The surface this nanobody covered on the transcriptional activator HlyU, from Comamonadaceae, was mostly one face of a helix and the strand beside it. Hydrophobic side chains formed a patch between the two, bordered by glutamates, an arginine and a histidine. All the structures and binding effects described here were predicted by computer, and none was measured.

The target sequence: MNVDHTKIAVGKYLVSPLAKQQGEGYAASVSIRSGRGSATHDRVLRFSGLFDSAASALQYATEHALRWIHERSTPACA

The starting nanobody: EVQLVESGGGVVQPGGSLRLSCVASRILDSKYLMAWYRQTPGNQRDWLATIFRDGSIAYADSVKGRFTVSRDNAKNTVYLQMNSLRPEDTALYYCRDLYSPYWGQGTLVTVSS

The two are predicted to dock like this:
């Protein structure tokens, strides 16, 4: 059974974390969509290893995506 | 070393409002990737919101529209304004820099009739 995910809007980005049961644990992934119209770009990150629960997999994927977005952001004064 | 101190928790009635504060020990710039979490007894800490260096904010669906994050860069302080509080919002609330493994003591919010 697939686990529900919550989409998170961050400026121009849409973050869609996912946990999928695989054997003994949960695999984590996240889709990060950016852009609009014909300039839309989708990036899928798949994380190695398995998590003990769907909740921990979703949290890991979400936090990684947030750090990824942060590293691409410019400081306000720059 | 950077320390984060949560404050502003208390007891409030359903439908009420409360503002939490997160103060960092250094007031230099906005290099932190500050996030709010909450934890109910027996459960993992749940992510609620993150404020980015460019000022943009992400919210979990469970709190979107009810909670608002703001930042005072001069004071190196992040706020969580909680409105329309519900009994399920009762939790220990934490702020955290997502690049740090550090967790503070948290501030307790109790929503009860």

Numbering runs sequentially along each chain and follows no antibody scheme. At the start, the binder's W47, F52, A58 and L98 covered the hydrophobic patch, made of the target's I8, V10, L66 and I69. Along the border, binder Y37 and R96 met target E63, while binder L33, R53 and Y99 gathered around target H70. A script chose the replacements, building each candidate on the best design so far.

The first candidate made the replacement L33Q in CDR1, where leucine rested against the target's R67 and H70. Carrying L33Q, the binder was predicted to bind far worse than the starting design, and it could not be placed reliably on the target. Arginine's hydrocarbon stem and histidine's ring both offer surfaces for packing, which a polar amide may have covered poorly.

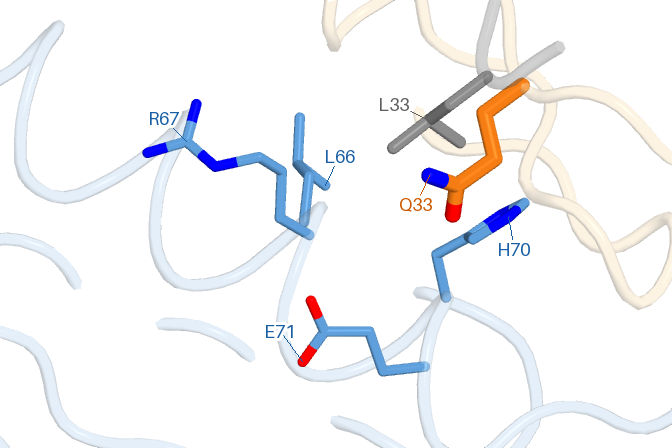
L33Q laid onto the earlier pose, with the old side chain gray, the new one orange, and target L66, R67, H70 and E71 blue. The close-ups each come from a single predicted structure, whose polar contacts are dashed; only those that persist from model to model count as bonds in the text.

Next came R53L in CDR2 with Y99R in CDR3. R53 hydrogen-bonded to target H70 and touched S73, T74 and P75, while Y99 lay against target R67 and H70 and hydrogen-bonded to E71. So here was the deal with this pair: predicted binding was worse. No dependable pose emerged. Trading an aromatic ring for a positive charge beside target R67 could have hurt, but neither replacement was tested alone.

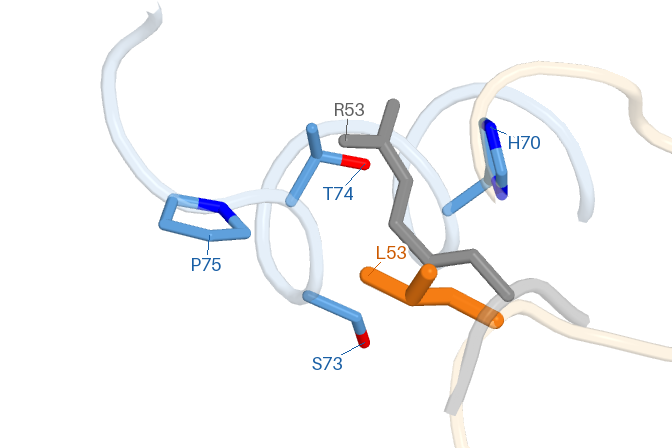
R53L beside target H70, S73, T74 and P75.

L33Y put a tyrosine in place of the leucine lying on target R67 and H70. For this candidate, modelled binding deteriorated sharply. Its position on the target was uncertain, so it is only an inference that the ring was too bulky for the site.

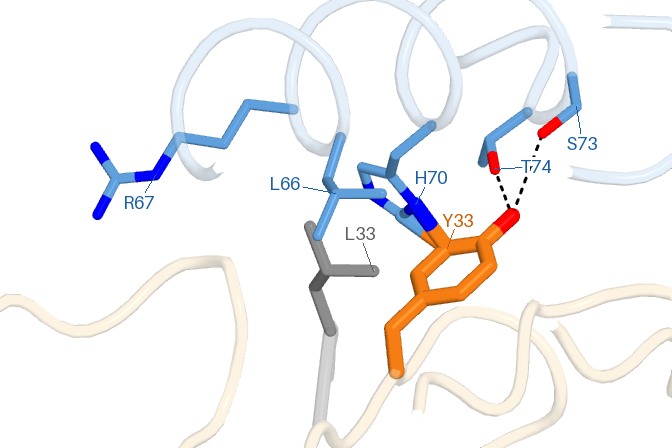
L33Y with target L66, R67, H70, S73 and T74.

Y99N exchanged the CDR3 tyrosine, with its contacts to target R67, H70 and E71, for a small amide. Carrying Y99N, the binder was expected to bind about as well as the starting design, which was retained. The asparagine only grazed R67 and H70, and the hydrogen bond to E71 was gone. The contacts did not explain why that loss cost so little.

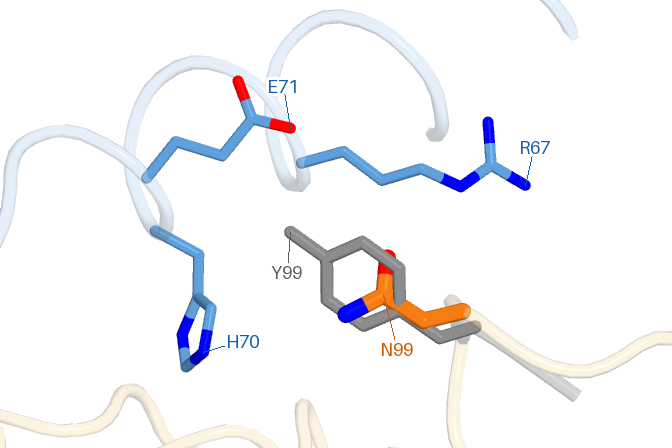
Y99N near target R67, H70 and E71.

The replacements R53G and R96H removed two arginines together. The first reached target H70 and the stretch from S73 to P75, and the second, in CDR3, formed a salt bridge with target E63. Here the verdict was better predicted binding, and the candidate became the best design so far. Neither new residue kept a steady hold on the target, although the binder's framework Q44 gained a contact with target S56. Shedding long, charged side chains may have let the binder settle more comfortably, even at the price of a salt bridge. The credit could not be divided between them.

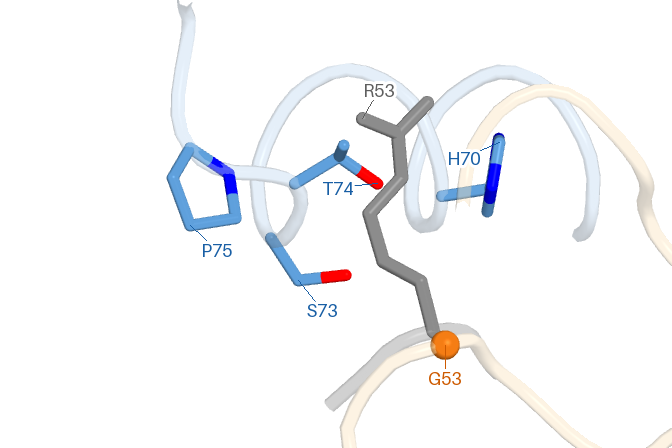
R53G with target H70, S73, T74 and P75.

On that new background, L33N replaced the leucine, still against target R67 and H70, with a polar residue of similar size. For the L33N candidate, computed binding fell steeply, and no trustworthy pose was found. Since glutamine had also fared badly, a roughly suitable size seemed insufficient here without hydrophobic character.

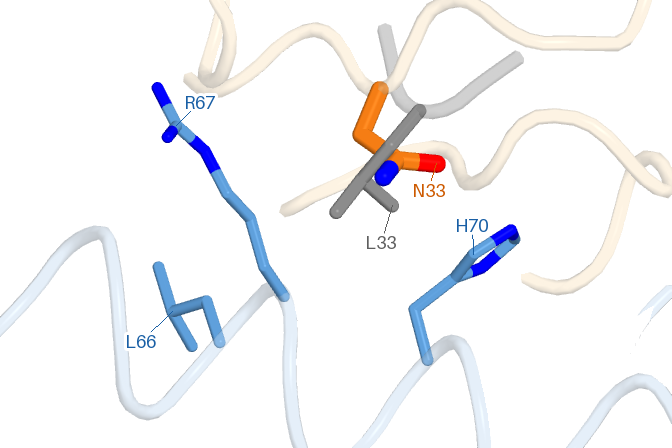
L33N beside target L66, R67 and H70.

Another CDR1 candidate combined S30T with L33Y. The backbone of S30 hydrogen-bonded to target H70, next to the leucine's contacts with R67 and H70. Carrying both, the binder was predicted to bind far worse than the best design so far, and its placement was unresolved. Tyrosine was the likelier cause, given its earlier showing alone, while the effect of threonine remained unknown.

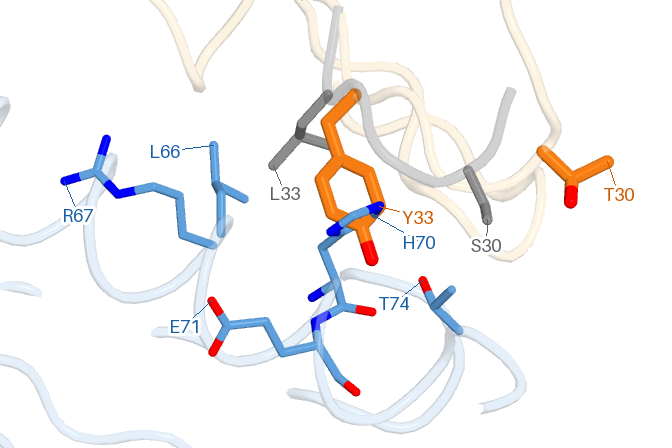
L33Y and S30T laid onto the earlier pose, with target L66, R67, H70, E71 and T74.

F52L trimmed a CDR2 phenylalanine that touched the target's V10, L66, I69 and H70. So here was the deal with F52L: it bound better in the prediction, and it was carried forward with R53G and R96H. Leucine kept V10, I69 and H70 but gave up L66, and binder A58 regained a contact with target V10 seen in the starting design. A smaller hydrophobic side chain may have allowed the loop to sit more snugly against the strand.

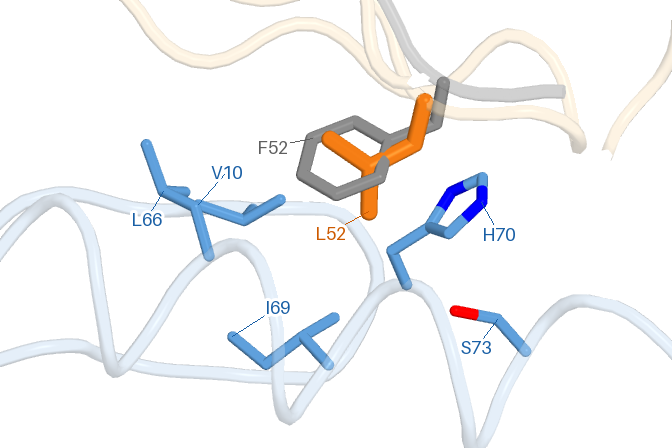
F52L among target V10, L66, I69, H70 and S73.

G53S and Y99F then added a hydroxyl to one loop and took one from another. G53 only brushed target H70 and T74, whereas Y99 lay along target R67, H70 and E71, hydrogen-bonding to E71 and the backbone of R67. For this pair, predicted binding deteriorated. The binder adopted a different pose, with S53 hydrogen-bonding to target E63 and F99 meeting target H5, L58, Q59 and T62. Losing the tyrosine's hydroxyl or the glycine's flexibility might have disfavored the earlier arrangement, though Y99N had suggested that the bond to E71 was dispensable in the starting design.

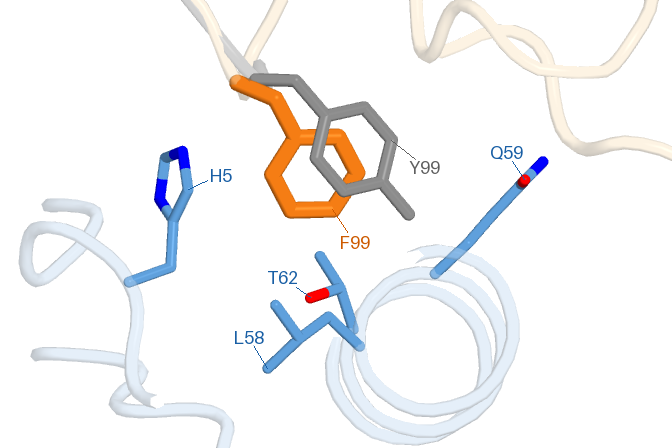
Y99F with the old binder laid onto the new pose, near target H5, L58, Q59 and T62.

The next candidate paired K31V, at a CDR1 lysine that hardly reached target H70, with Y99W, at the tyrosine bonded to target R67 and E71. With these replacements, the binder was expected to bind far worse than the best design so far. V31 made a backbone hydrogen bond to H70, and W99 still covered R67, H70 and E71 but lacked the tyrosine's hydrogen bonds. Because a small asparagine had been tolerated at 99, tryptophan's bulk or valine's effect on CDR1 seemed more plausible than lost bonds alone.

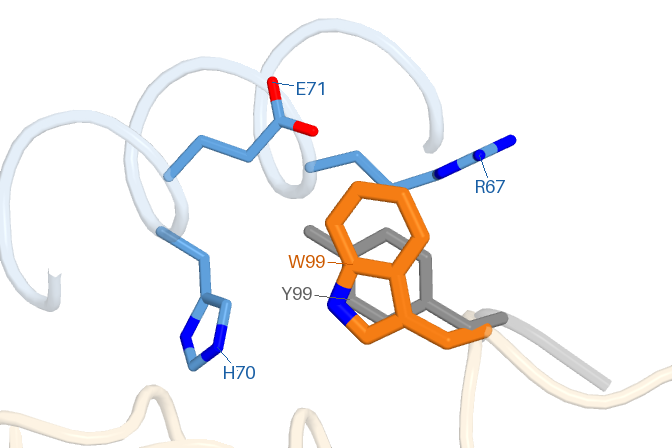
Y99W against target R67, H70 and E71.

A58L enlarged the CDR2 alanine that sat on target V10. The story here was a large drop in predicted binding, with no reliable pose. Leucine suits a hydrophobic patch chemically, but there may have been room for little more than a methyl group.

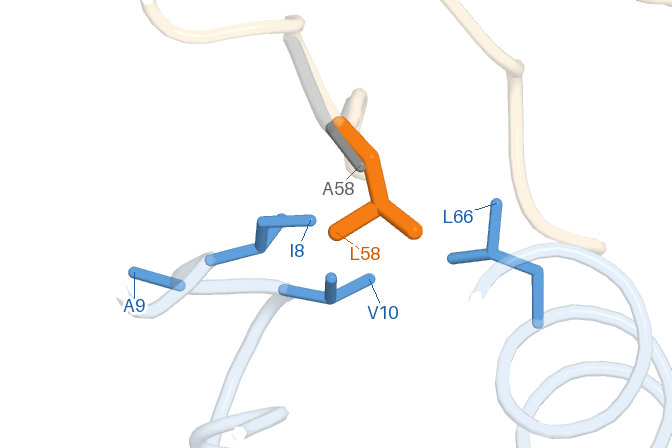
A58L laid onto the earlier pose, beside target I8, A9, V10 and L66.

L98E introduced an acid into CDR3, where leucine touched target L66 and made a backbone hydrogen bond to R67. For this candidate, modelled binding deteriorated greatly, leaving the new contacts uncertain. A carboxylate would probably be costly to bury against L66, and the target's nearby E63 could have repelled it.

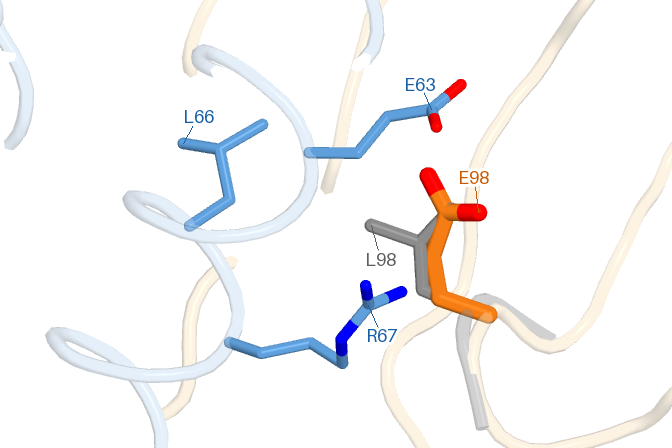
L98E laid onto the earlier pose, with target E63, L66 and R67.

I57M and A58R changed neighbors in CDR2, where I57 skimmed target A9 and A58 rested on V10. Carrying the pair, the binder was computed to bind far worse, and it found no convincing position on the target. Arginine could have crowded the strand, as suspected for leucine at 58, although a contribution from methionine could not be excluded.

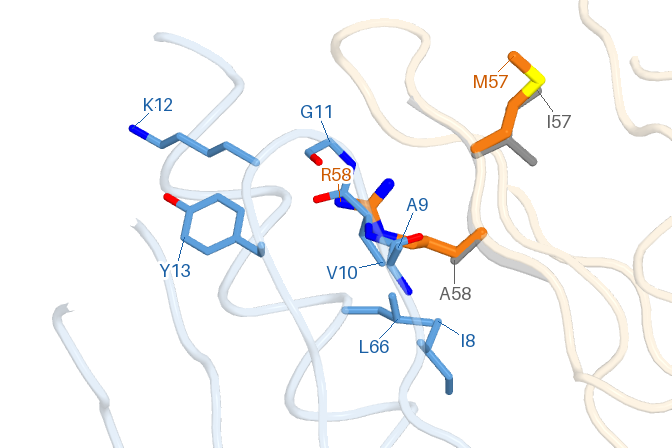
A58R and I57M laid onto the earlier pose, near target I8 through Y13 and L66.

S56R replaced the binder's own S56, a CDR2 residue in faint contact with target V10 and G11. So here was the deal with S56R: predicted binding was far worse. There was no dependable pose to inspect, and the serine's slight contacts explained little. Perhaps a long, charged side chain could not be accommodated so near the strand and the target's K12.

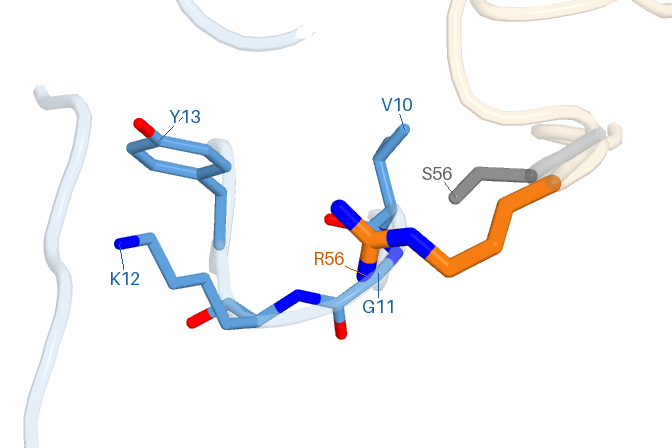
S56R laid onto the earlier pose, beside target V10, G11, K12 and Y13.

A58L was also tried with L98Q, altering both the alanine on target V10 and the leucine on target L66. For this combination, expected binding fell a long way, and the binder's placement was unclear. A58L had been damaging enough alone, so the result said little about glutamine at 98.

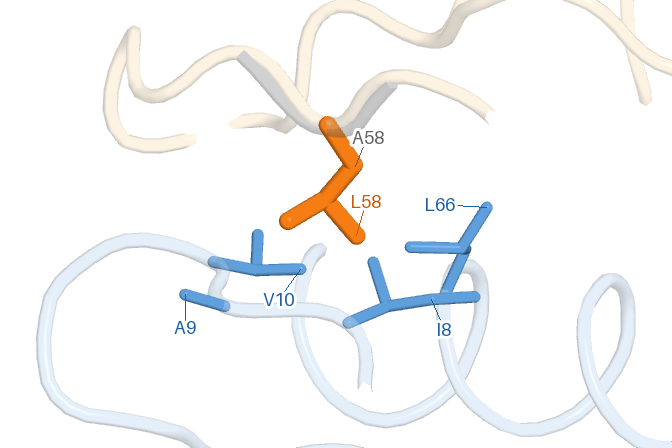
A58L laid onto the earlier pose, with target I8, A9, V10 and L66.

L98M offered a longer, unbranched side chain in place of the leucine that touched target L66 and bonded through its backbone to R67. Carrying L98M, the binder was predicted to bind better than the best design so far, and the replacement was kept. Methionine preserved both interactions and added packing against target E63, while binder A58 picked up target L66. Its flexibility probably let it follow the helix surface while remaining hydrophobic, as glutamate could not.

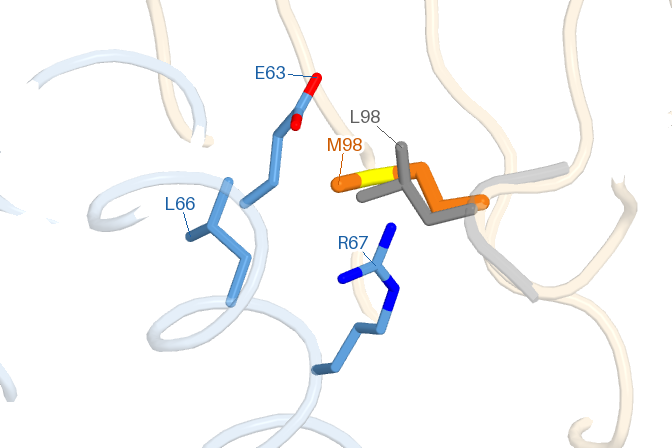
L98M against target E63, L66 and R67.

That made the overall best design the one carrying F52L, R53G, R96H and L98M. It was predicted to bind far better than the starting nanobody, with a confidently modelled interface.

The final sequence: EVQLVESGGGVVQPGGSLRLSCVASRILDSKYLMAWYRQTPGNQRDWLATILGDGSIAYADSVKGRFTVSRDNAKNTVYLQMNSLRPEDTALYYCHDMYSPYWGQGTLVTVSS

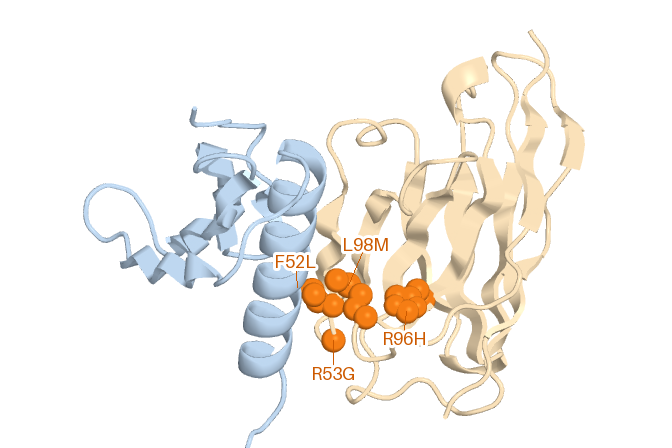
The whole final complex, with the target pale blue, the binder pale orange and the side chains that differ from the start as orange spheres.

Taken together, the predictions favored well-fitted hydrophobic side chains on this target: leucine at binder position 33 against target R67 and H70, leucine at 52 against V10 and H70, methionine at 98 against E63 and L66, and a small alanine at 58 against V10 and L66. The framework also carried part of the interface, although it was never varied, with binder W47 spanning target I8, Q59, T62 and L66 and binder Y37 hydrogen-bonding to target E63.

At the polar border, the final model had the backbones of binder S30 and G53 holding target H70, and glycine at 53 with histidine at 96 was preferred as a pair over two arginines. Tyrosine at 99 suited target R67, H70 and E71, though asparagine did about as well in the starting design. The predictions argued against amides or tyrosine at binder position 33, a negative charge at 98, and large side chains at 56 or 58, where the binder approached the target's strand.